The target is a MerR-like DNA binding protein from Brevibacillus.

Target sequence: MYGWFQQESYYPISAGEGRHYNDYELRRHISRLERHLVEVQEALSACTKKNGALKKDLEVVRQQSPVQTQNDQTYQQPAVDKVNVKCIVATETSVTFEISGKRLTFDRDYYGNYVGEYTPGKVYVAMADYGAGQIYLSMKDDNEIWHTFRYSRIQS

Starting minibinder sequence: SLYMKENMAFNVYEYLEEKNKKGIPVTYKDVEKFLREKYKEYKEKQTQKDLEEFIEFFREFLKENGIGDGDTVEFNFSEFMHKLRQ

Predicted complex (target, then binder):
Amino acid sequence: MYGWFQQESYYPISAGEGRHYNDYELRRHISRLERHLVEVQEALSACTKKNGALKKDLEVVRQQSPVQTQNDQTYQQPAVDKVNVKCIVATETSVTFEISGKRLTFDRDYYGNYVGEYTPGKVYVAMADYGAGQIYLSMKDDNEIWHTFRYSRIQS
Amino acid sequence: SLYMKENMAFNVYEYLEEKNKKGIPVTYKDVEKFLREKYKEYKEKQTQKDLEEFIEFFREFLKENGIGDGDTVEFNFSEFMHKLRQ
Repeated sequence: MYGWFQQESYYPISAGEGRHYNDYELRRHISRLERHLVEVQEALSACTKKNGALKKDLEVVRQQSPVQTQNDQTYQQPAVDKVNVKCIVATETSVTFEISGKRLTFDRDYYGNYVGEYTPGKVYVAMADYGAGQIYLSMKDDNEIWHTFRYSRIQS
Repeated sequence: SLYMKENMAFNVYEYLEEKNKKGIPVTYKDVEKFLREKYKEYKEKQTQKDLEEFIEFFREFLKENGIGDGDTVEFNFSEFMHKLRQ
């Protein structure tokens, strides 16, 4: 009970496991979108301030090298989120990672394949992708083979 | 298979990120060459088929985004993965 307020619950989910779309799921999506909207508004505010400063500098530079400014920030690729994931336990059939202070054990990757080979104590850099209340972590194992693991956060 | 094609996509992203850190521009032909070298020792016919399909899919994705074969490769990786998973 006490740790309930301090930590989020995590659990692994299988690829393709069903979800129930009812009023509760829709309200949960709305709440998540509202949080994302706030985050985007804050990022936009910061970006607007930075753009204002850059526009002043860019106007000076345009007289020097206008061809170099043909690429607008609309081409800018967003960086992929990266997360450090520590291997805690690795067996012949499973791997346990520490993710945000919680330990999750997988006996299959997202595709239903072998989890890969990992060294206990080693930190792996995973690419994180977020969607529909789920988190996808993709990382290279010790043999440089990519594996993806999917899990969800439970808010209670 | 989708697993192999997503593996190829992750490797392309990593390759582009490394070249970008060094300020080295990368074209479609560079990516194709990288992939063919990376996967040349895979002897399974399905893996080689997946590679050819991925290379063509990647080229078409770049073209849809206005990036020709001689242009510097830039693309939205999340958008690419979304299309690849369809």

Every complex described here is a computed model, and every binding outcome is predicted from those models rather than measured.

## F75W+F77I

Binder F75, in a loop, grazes target Q77, while binder F77, in helix 4, rests against target V80 and M127. Mutating both is predicted to impair binding, so the starting sequence remains the working design. The mutant has no reliable bound model. Isoleucine may cover the hydrophobic patch less well than a ring, but the bulkier tryptophan could also be responsible.

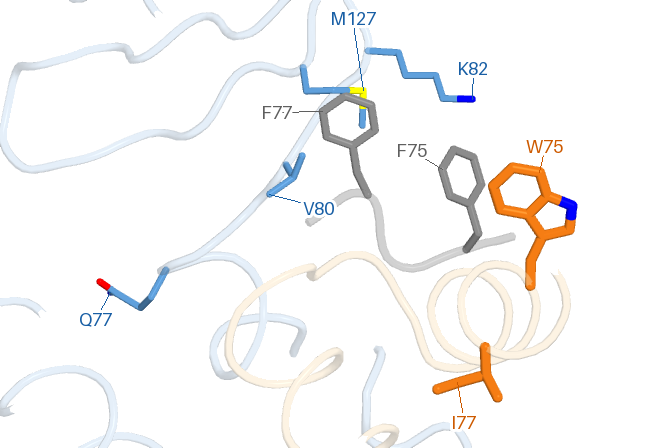
F75W+F77I, with old side chains in gray, new ones in orange, and target Q77, V80, K82 and M127 in blue. Each close-up shows one of several predicted models, with close polar atoms joined by dashes; the text counts only contacts that most of the models share.

## F77Y

This mutation adds a hydroxyl to the binder ring lying against target V80 and M127. Predicted binding improves, and F77Y enters the working design. Tyrosine keeps both contacts as the binder shifts: its Y13 reaches target K82, its S78 hydrogen-bonds to target D129, and its N7 draws away from target W146. The benefit may come from this repositioning.

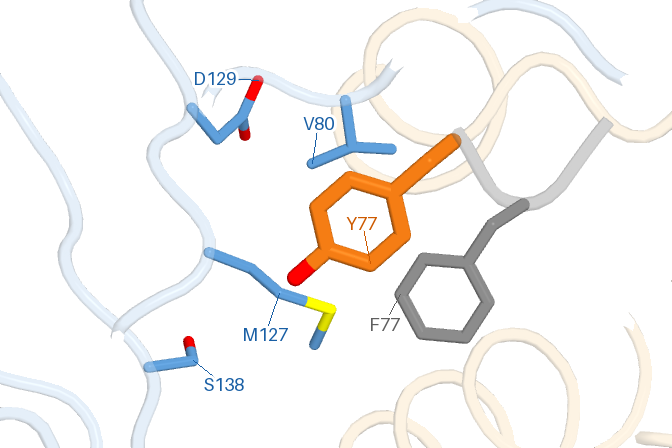
F77Y beside target V80, M127, D129 and S138.

## Y3F

Binder Y3, early in helix 1, leans on target Y111. Removing its hydroxyl is predicted to impair binding, and the mutant cannot be placed with confidence. In the starting model Y3 also hydrogen-bonds to the backbone of target W146, suggesting that the hydroxyl helps locate the helix.

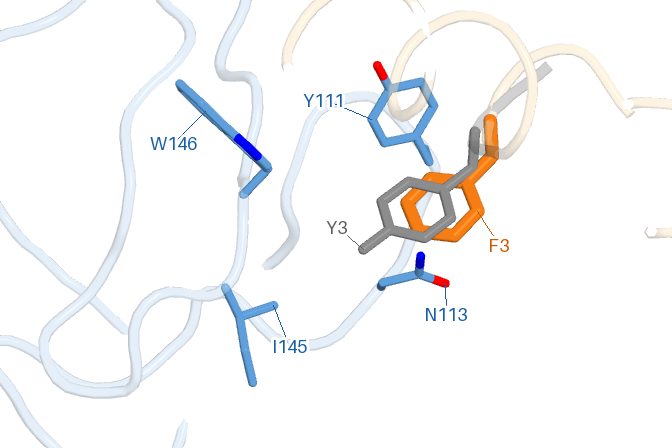
Y3F with target Y111, N113, I145 and W146.

## E6K+E74D

Binder E6, in helix 1, lies against target Y111 and hydrogen-bonds to it; binder loop residue E74 brushes target Q76 and P78. The pair is predicted to impair binding severely, with no dependable complex to inspect. Reversing the charge of a hydrogen-bond acceptor seems more disruptive than shortening a peripheral acid, though the effects are not separated.

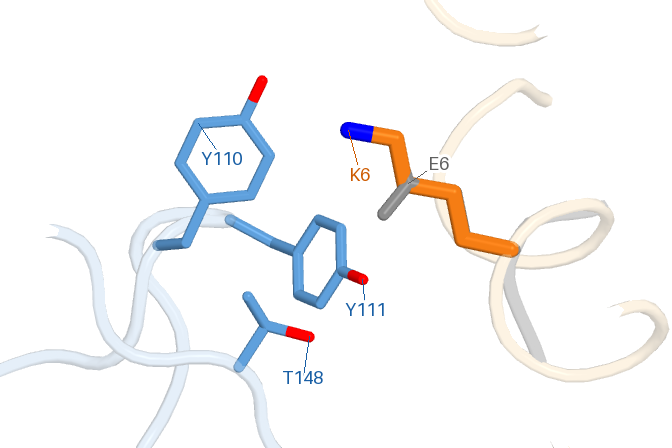
E6K overlaid on the earlier pose, near target Y110, Y111 and T148.

## Y13F+G70D

Binder Y13, in helix 1, contacts target V80, K82 and M127, whereas binder loop residue G70 has no consistent partner. Predicted binding falls sharply, and no clear binding mode emerges. The tyrosine hydroxyl may matter, or the loop may need glycine's backbone freedom.

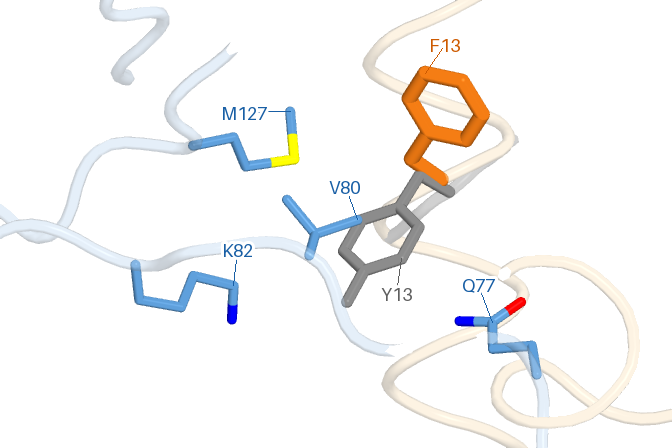
Y13F overlaid on the earlier pose, with target Q77, V80, K82 and M127.

## L16D+E74R

Binder L16, in helix 1, lightly contacts target Q77, and binder E74 skims target Q76 and P78. Together the mutations are predicted to impair binding greatly, leaving the binder's placement uncertain. Aspartate is charged and a poor helix former, so it could unsettle helix 1, although the arginine may contribute.

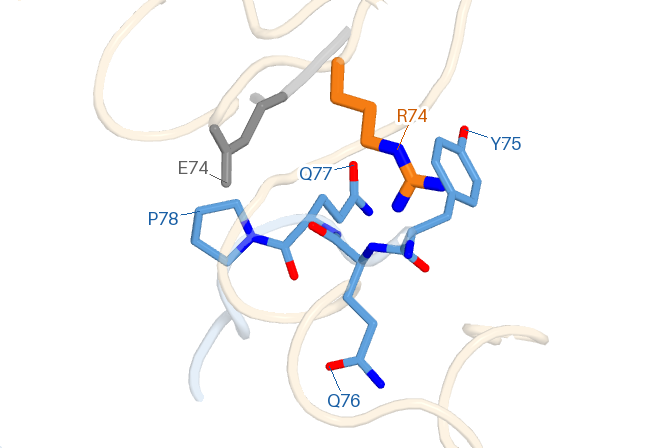
E74R overlaid on the earlier pose, beside target Y75, Q76, Q77 and P78.

## F10L+N20Q

In binder helix 1, F10 sits against target M127, S138 and W146, and N20 only just reaches target Y75, Q76 and Q77. This mutant is predicted to improve binding and becomes the working design.

Leucine keeps the same strand partners, while the longer glutamine meets target Q76 and hydrogen-bonds to the backbone of target Q77. The binder shifts, bringing its L2 onto target Y111 and its E6 into a hydrogen bond with target T148, while its Y13 leaves target K82. A smaller central side chain and a longer reach to the loop could each help.

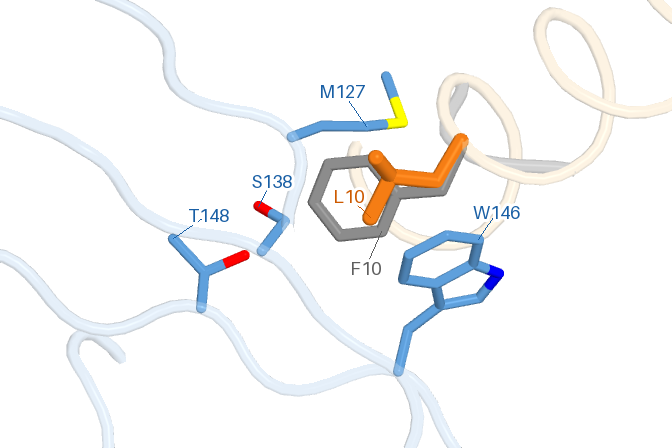
F10L with target M127, S138, W146 and T148, the old binder overlaid on the new pose.

## L2R

Binder L2, at the start of helix 1, now rests on target Y111. Arginine here is predicted to impair binding. It finds no lasting partner, and binder E6 loses its hold on target T148. These losses probably outweigh a new contact between binder E14 and target W146.

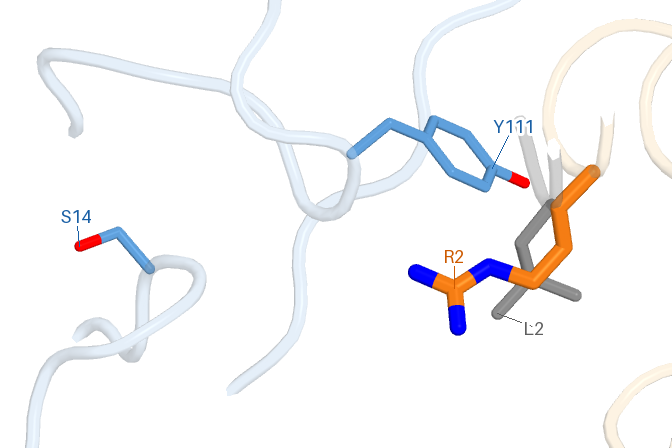
L2R near target S14 and Y111.

## K19M

Binder K19, in helix 1, makes no sustained contact with the target. Replacing it with methionine impairs predicted binding. The binder moves, but methionine does not engage the target either, and the contacts do not explain the result.

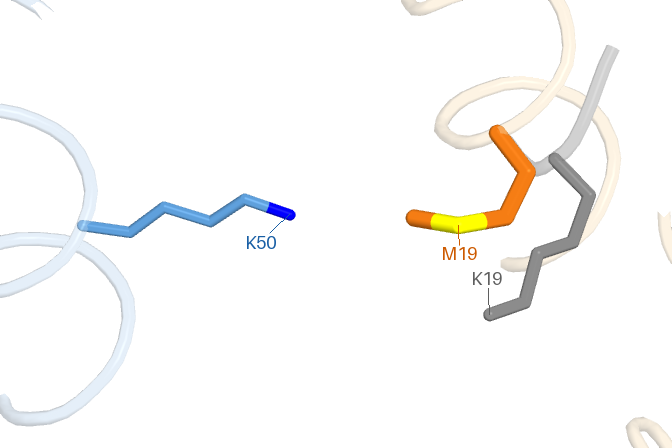
K19M shown with target K50.

## L2G+F75L

Binder L2 lies against target Y111, and binder F75 grazes target Q77 and P78. Shrinking both is predicted to improve binding, and both mutations join the working design.

Glycine retains only a faint contact with target Y111, as leucine does with target Q77. Binder E14 moves onto target W146, while binder Y13 loses a hydrogen bond to the target V80 backbone and binder N76 leaves target P78. Less bulk may let the binder settle better, but neither mutation can be credited alone.

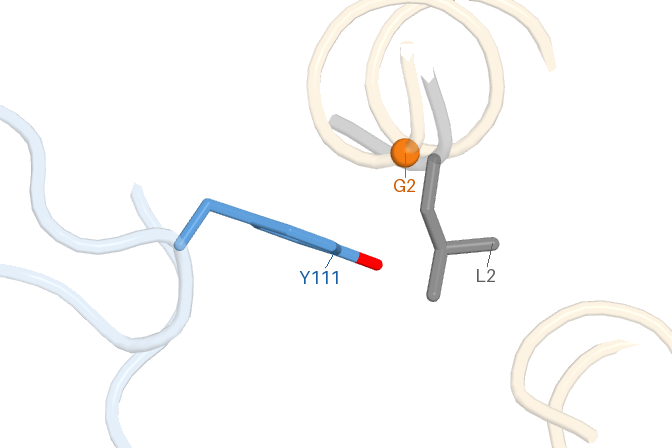
L2G beside target Y111, the old binder overlaid on the new pose.

## K21E+R85N

Binder K21, in helix 1, has no regular target partner. Binder R85, in helix 4, forms a salt bridge with target D129 and lies along target Y136. Modelled binding is heavily impaired, and no trustworthy pose results. Short, neutral asparagine cannot preserve the salt bridge, a likely cause, though the charge reversal at 21 may also matter.

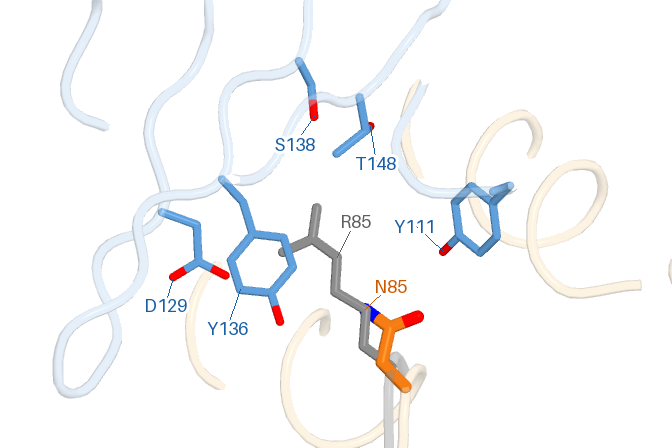
R85N overlaid on the earlier pose, with target residues including D129 and Y136.

## L10F+H82R

Binder L10 contacts target S138 and W146, and binder H82, in helix 4, brushes target D129. The combination is predicted to impair binding.

Phenylalanine adds target M127, while arginine stays marginal at target D129. The shifted binder gains hydrogen bonds from its Q20 to target Q76 and between the backbones of its Y77 and target A79. However, its E6 loses the hydrogen bond to target T148, and its Y13 leaves target V80 and M127. The larger ring may displace helix 1, though position 10 is not changed alone.

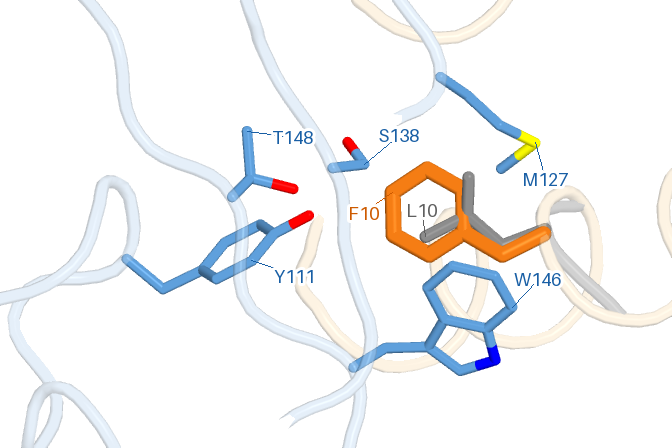
L10F with target Y111, M127, S138, W146 and T148, the old binder overlaid on the new pose.

## N7E

Binder N7, in helix 1, makes only glancing contact with target W146. Glutamate is predicted to impair binding strongly, and the mutant lacks a reliable pose. So faint a contact explains little, but another negative charge beside binder E6 may be poorly tolerated.

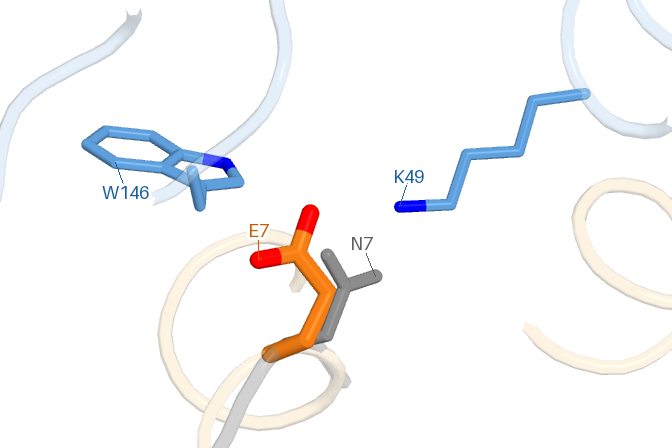
N7E overlaid on the earlier pose, near target K49 and W146.

## Y3V

Binder Y3 rests on target Y111 and hydrogen-bonds to the backbone of target W146. With valine, predicted binding is impaired. The shifted binder keeps the Y111 contact, but valine cannot supply the hydrogen bond. Together with Y3F, this suggests that hydrophobic contact alone is insufficient here.

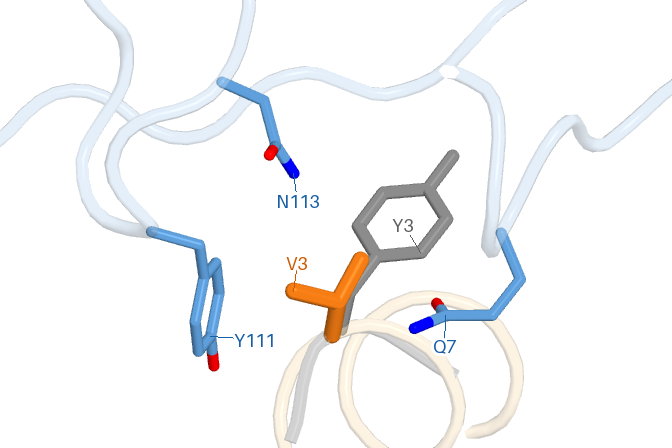
Y3V with target Q7, Y111 and N113, the old binder overlaid on the new pose.

## N7F+E14D

Binder N7 skims target W146, while E14, further along the same helix, lies against W146 and forms a salt bridge with target K140. This mutant is predicted to impair binding severely. Aspartate keeps both partners and phenylalanine settles against target W146, but the binder shifts and its Y3 loses the bond to that residue's backbone. Crowding by the ring or the acid's shorter reach could be responsible.

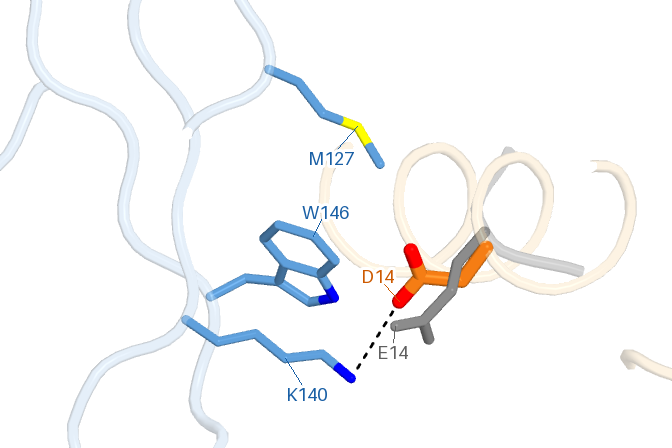
E14D with target M127, K140 and W146, the old binder overlaid on the new pose.

## G2A+K22R

In binder helix 1, G2 scarcely meets target Y111 and K22 has no persistent target contact. The pair greatly impairs predicted binding. Alanine makes fuller contact with target Y111, arginine remains unengaged, and the pose moves. These contacts do not account for so large a loss.

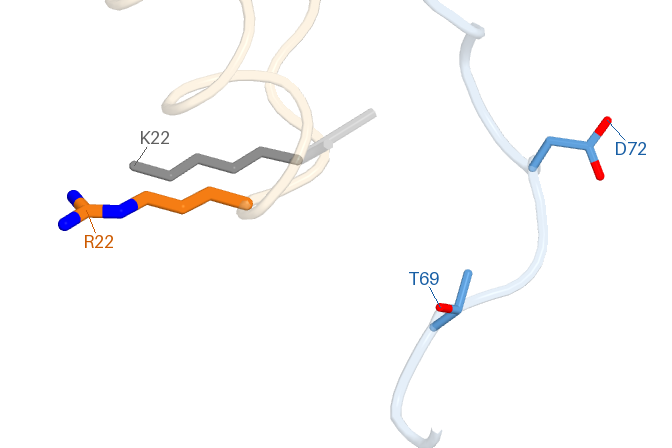
K22R shown with target T69 and D72.

## N7Q

This mutation lengthens the binder amide that grazes target W146. Predicted binding is essentially unchanged, and the working design keeps N7. Glutamine lies against target W146 and hydrogen-bonds to its backbone, while binder Y3 loses its own bond there. One bond apparently substitutes for the other.

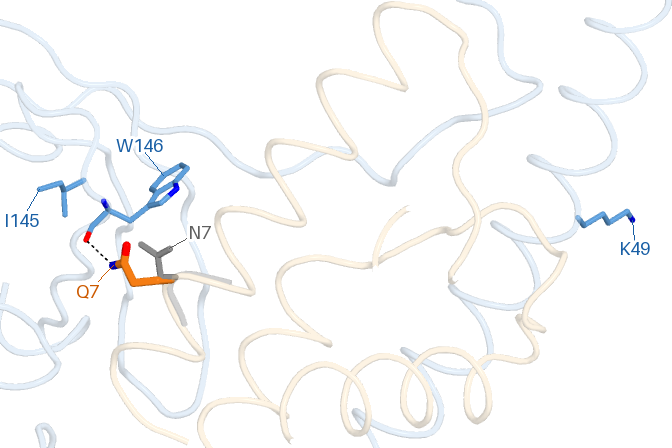
N7Q beside target K49, I145 and W146.

## E74N

Binder loop residue E74 lightly contacts target Q77. Asparagine is predicted to improve binding and is carried forward. It nestles against target P78, and the binder shifts so that its P25 meets target Y75, its V73 backbone hydrogen-bonds to target Q77, and its Y77 reaches target A128. A short, neutral side chain may let the loops approach more closely. E74D and E74R are consistent with this, but each comes with another mutation.

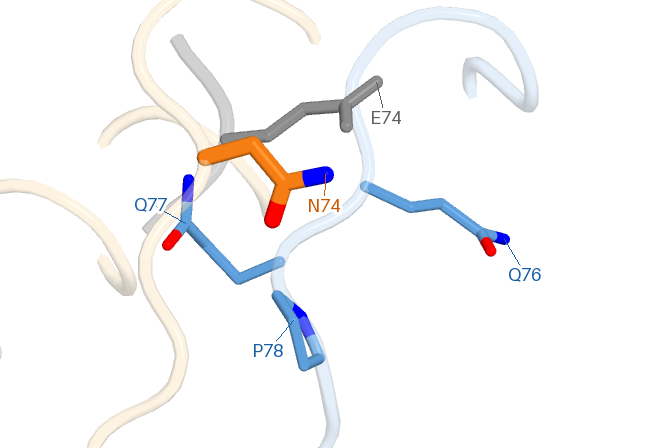
E74N beside target Q76, Q77 and P78.

## Final design

The best design carries L2G+F10L+N20Q+E74N+F75L+F77Y. It is predicted to bind far better than the start, with a confidently modelled interface.

Final sequence: SGYMKENMALNVYEYLEEKQKKGIPVTYKDVEKFLREKYKEYKEKQTQKDLEEFIEFFREFLKENGIGDGDTVNLNYSEFMHKLRQ

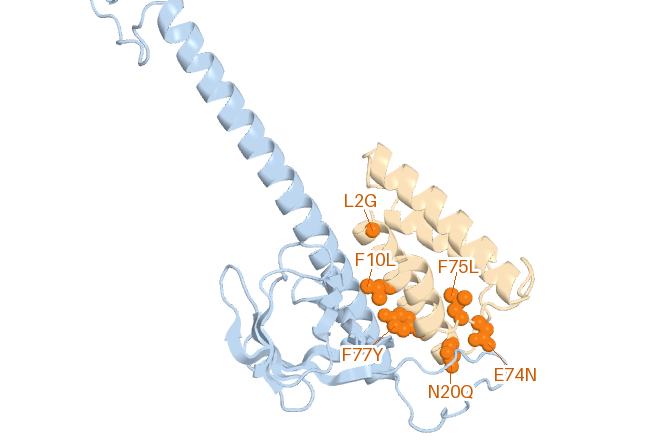
The final complex, with the target pale blue, the binder pale orange, and side chains that differ from the start as orange spheres.

## What the target wants

The predictions favor hydrophobic side chains against the target's strands. Binder L10 covers target M127, S138 and W146, while binder Y13 and Y77 share target V80 and M127. At 77, tyrosine is preferred to phenylalanine.

Around this center, the models favor matched polar groups. Binder Y3 and N11 hydrogen-bond to target W146, and binder E6 to target Y111 and T148. Binder E14, E17 and R85 form salt bridges with target K140, K82 and D129, respectively. Binder positions 11 and 17 are never varied, so their importance is inferred from contacts alone.

The target loop from Y75 to P78 appears to suit neutral partners: binder amides Q20 and N74, nonpolar L16 and P25, and the backbones of V73 and L75.

The predictions argue against removing the hydroxyl at binder position 3, or placing arginine at 2, glutamate at 7 or methionine at 19. Paired mutations give less certain warnings against reversing the charge at 6, losing the hydroxyl at 13, putting an acid at 16, shortening 14 or 85, and adding bulk at 2, 7 or 10. An extra contact does not by itself improve predicted binding, especially when it displaces an existing hydrogen bond.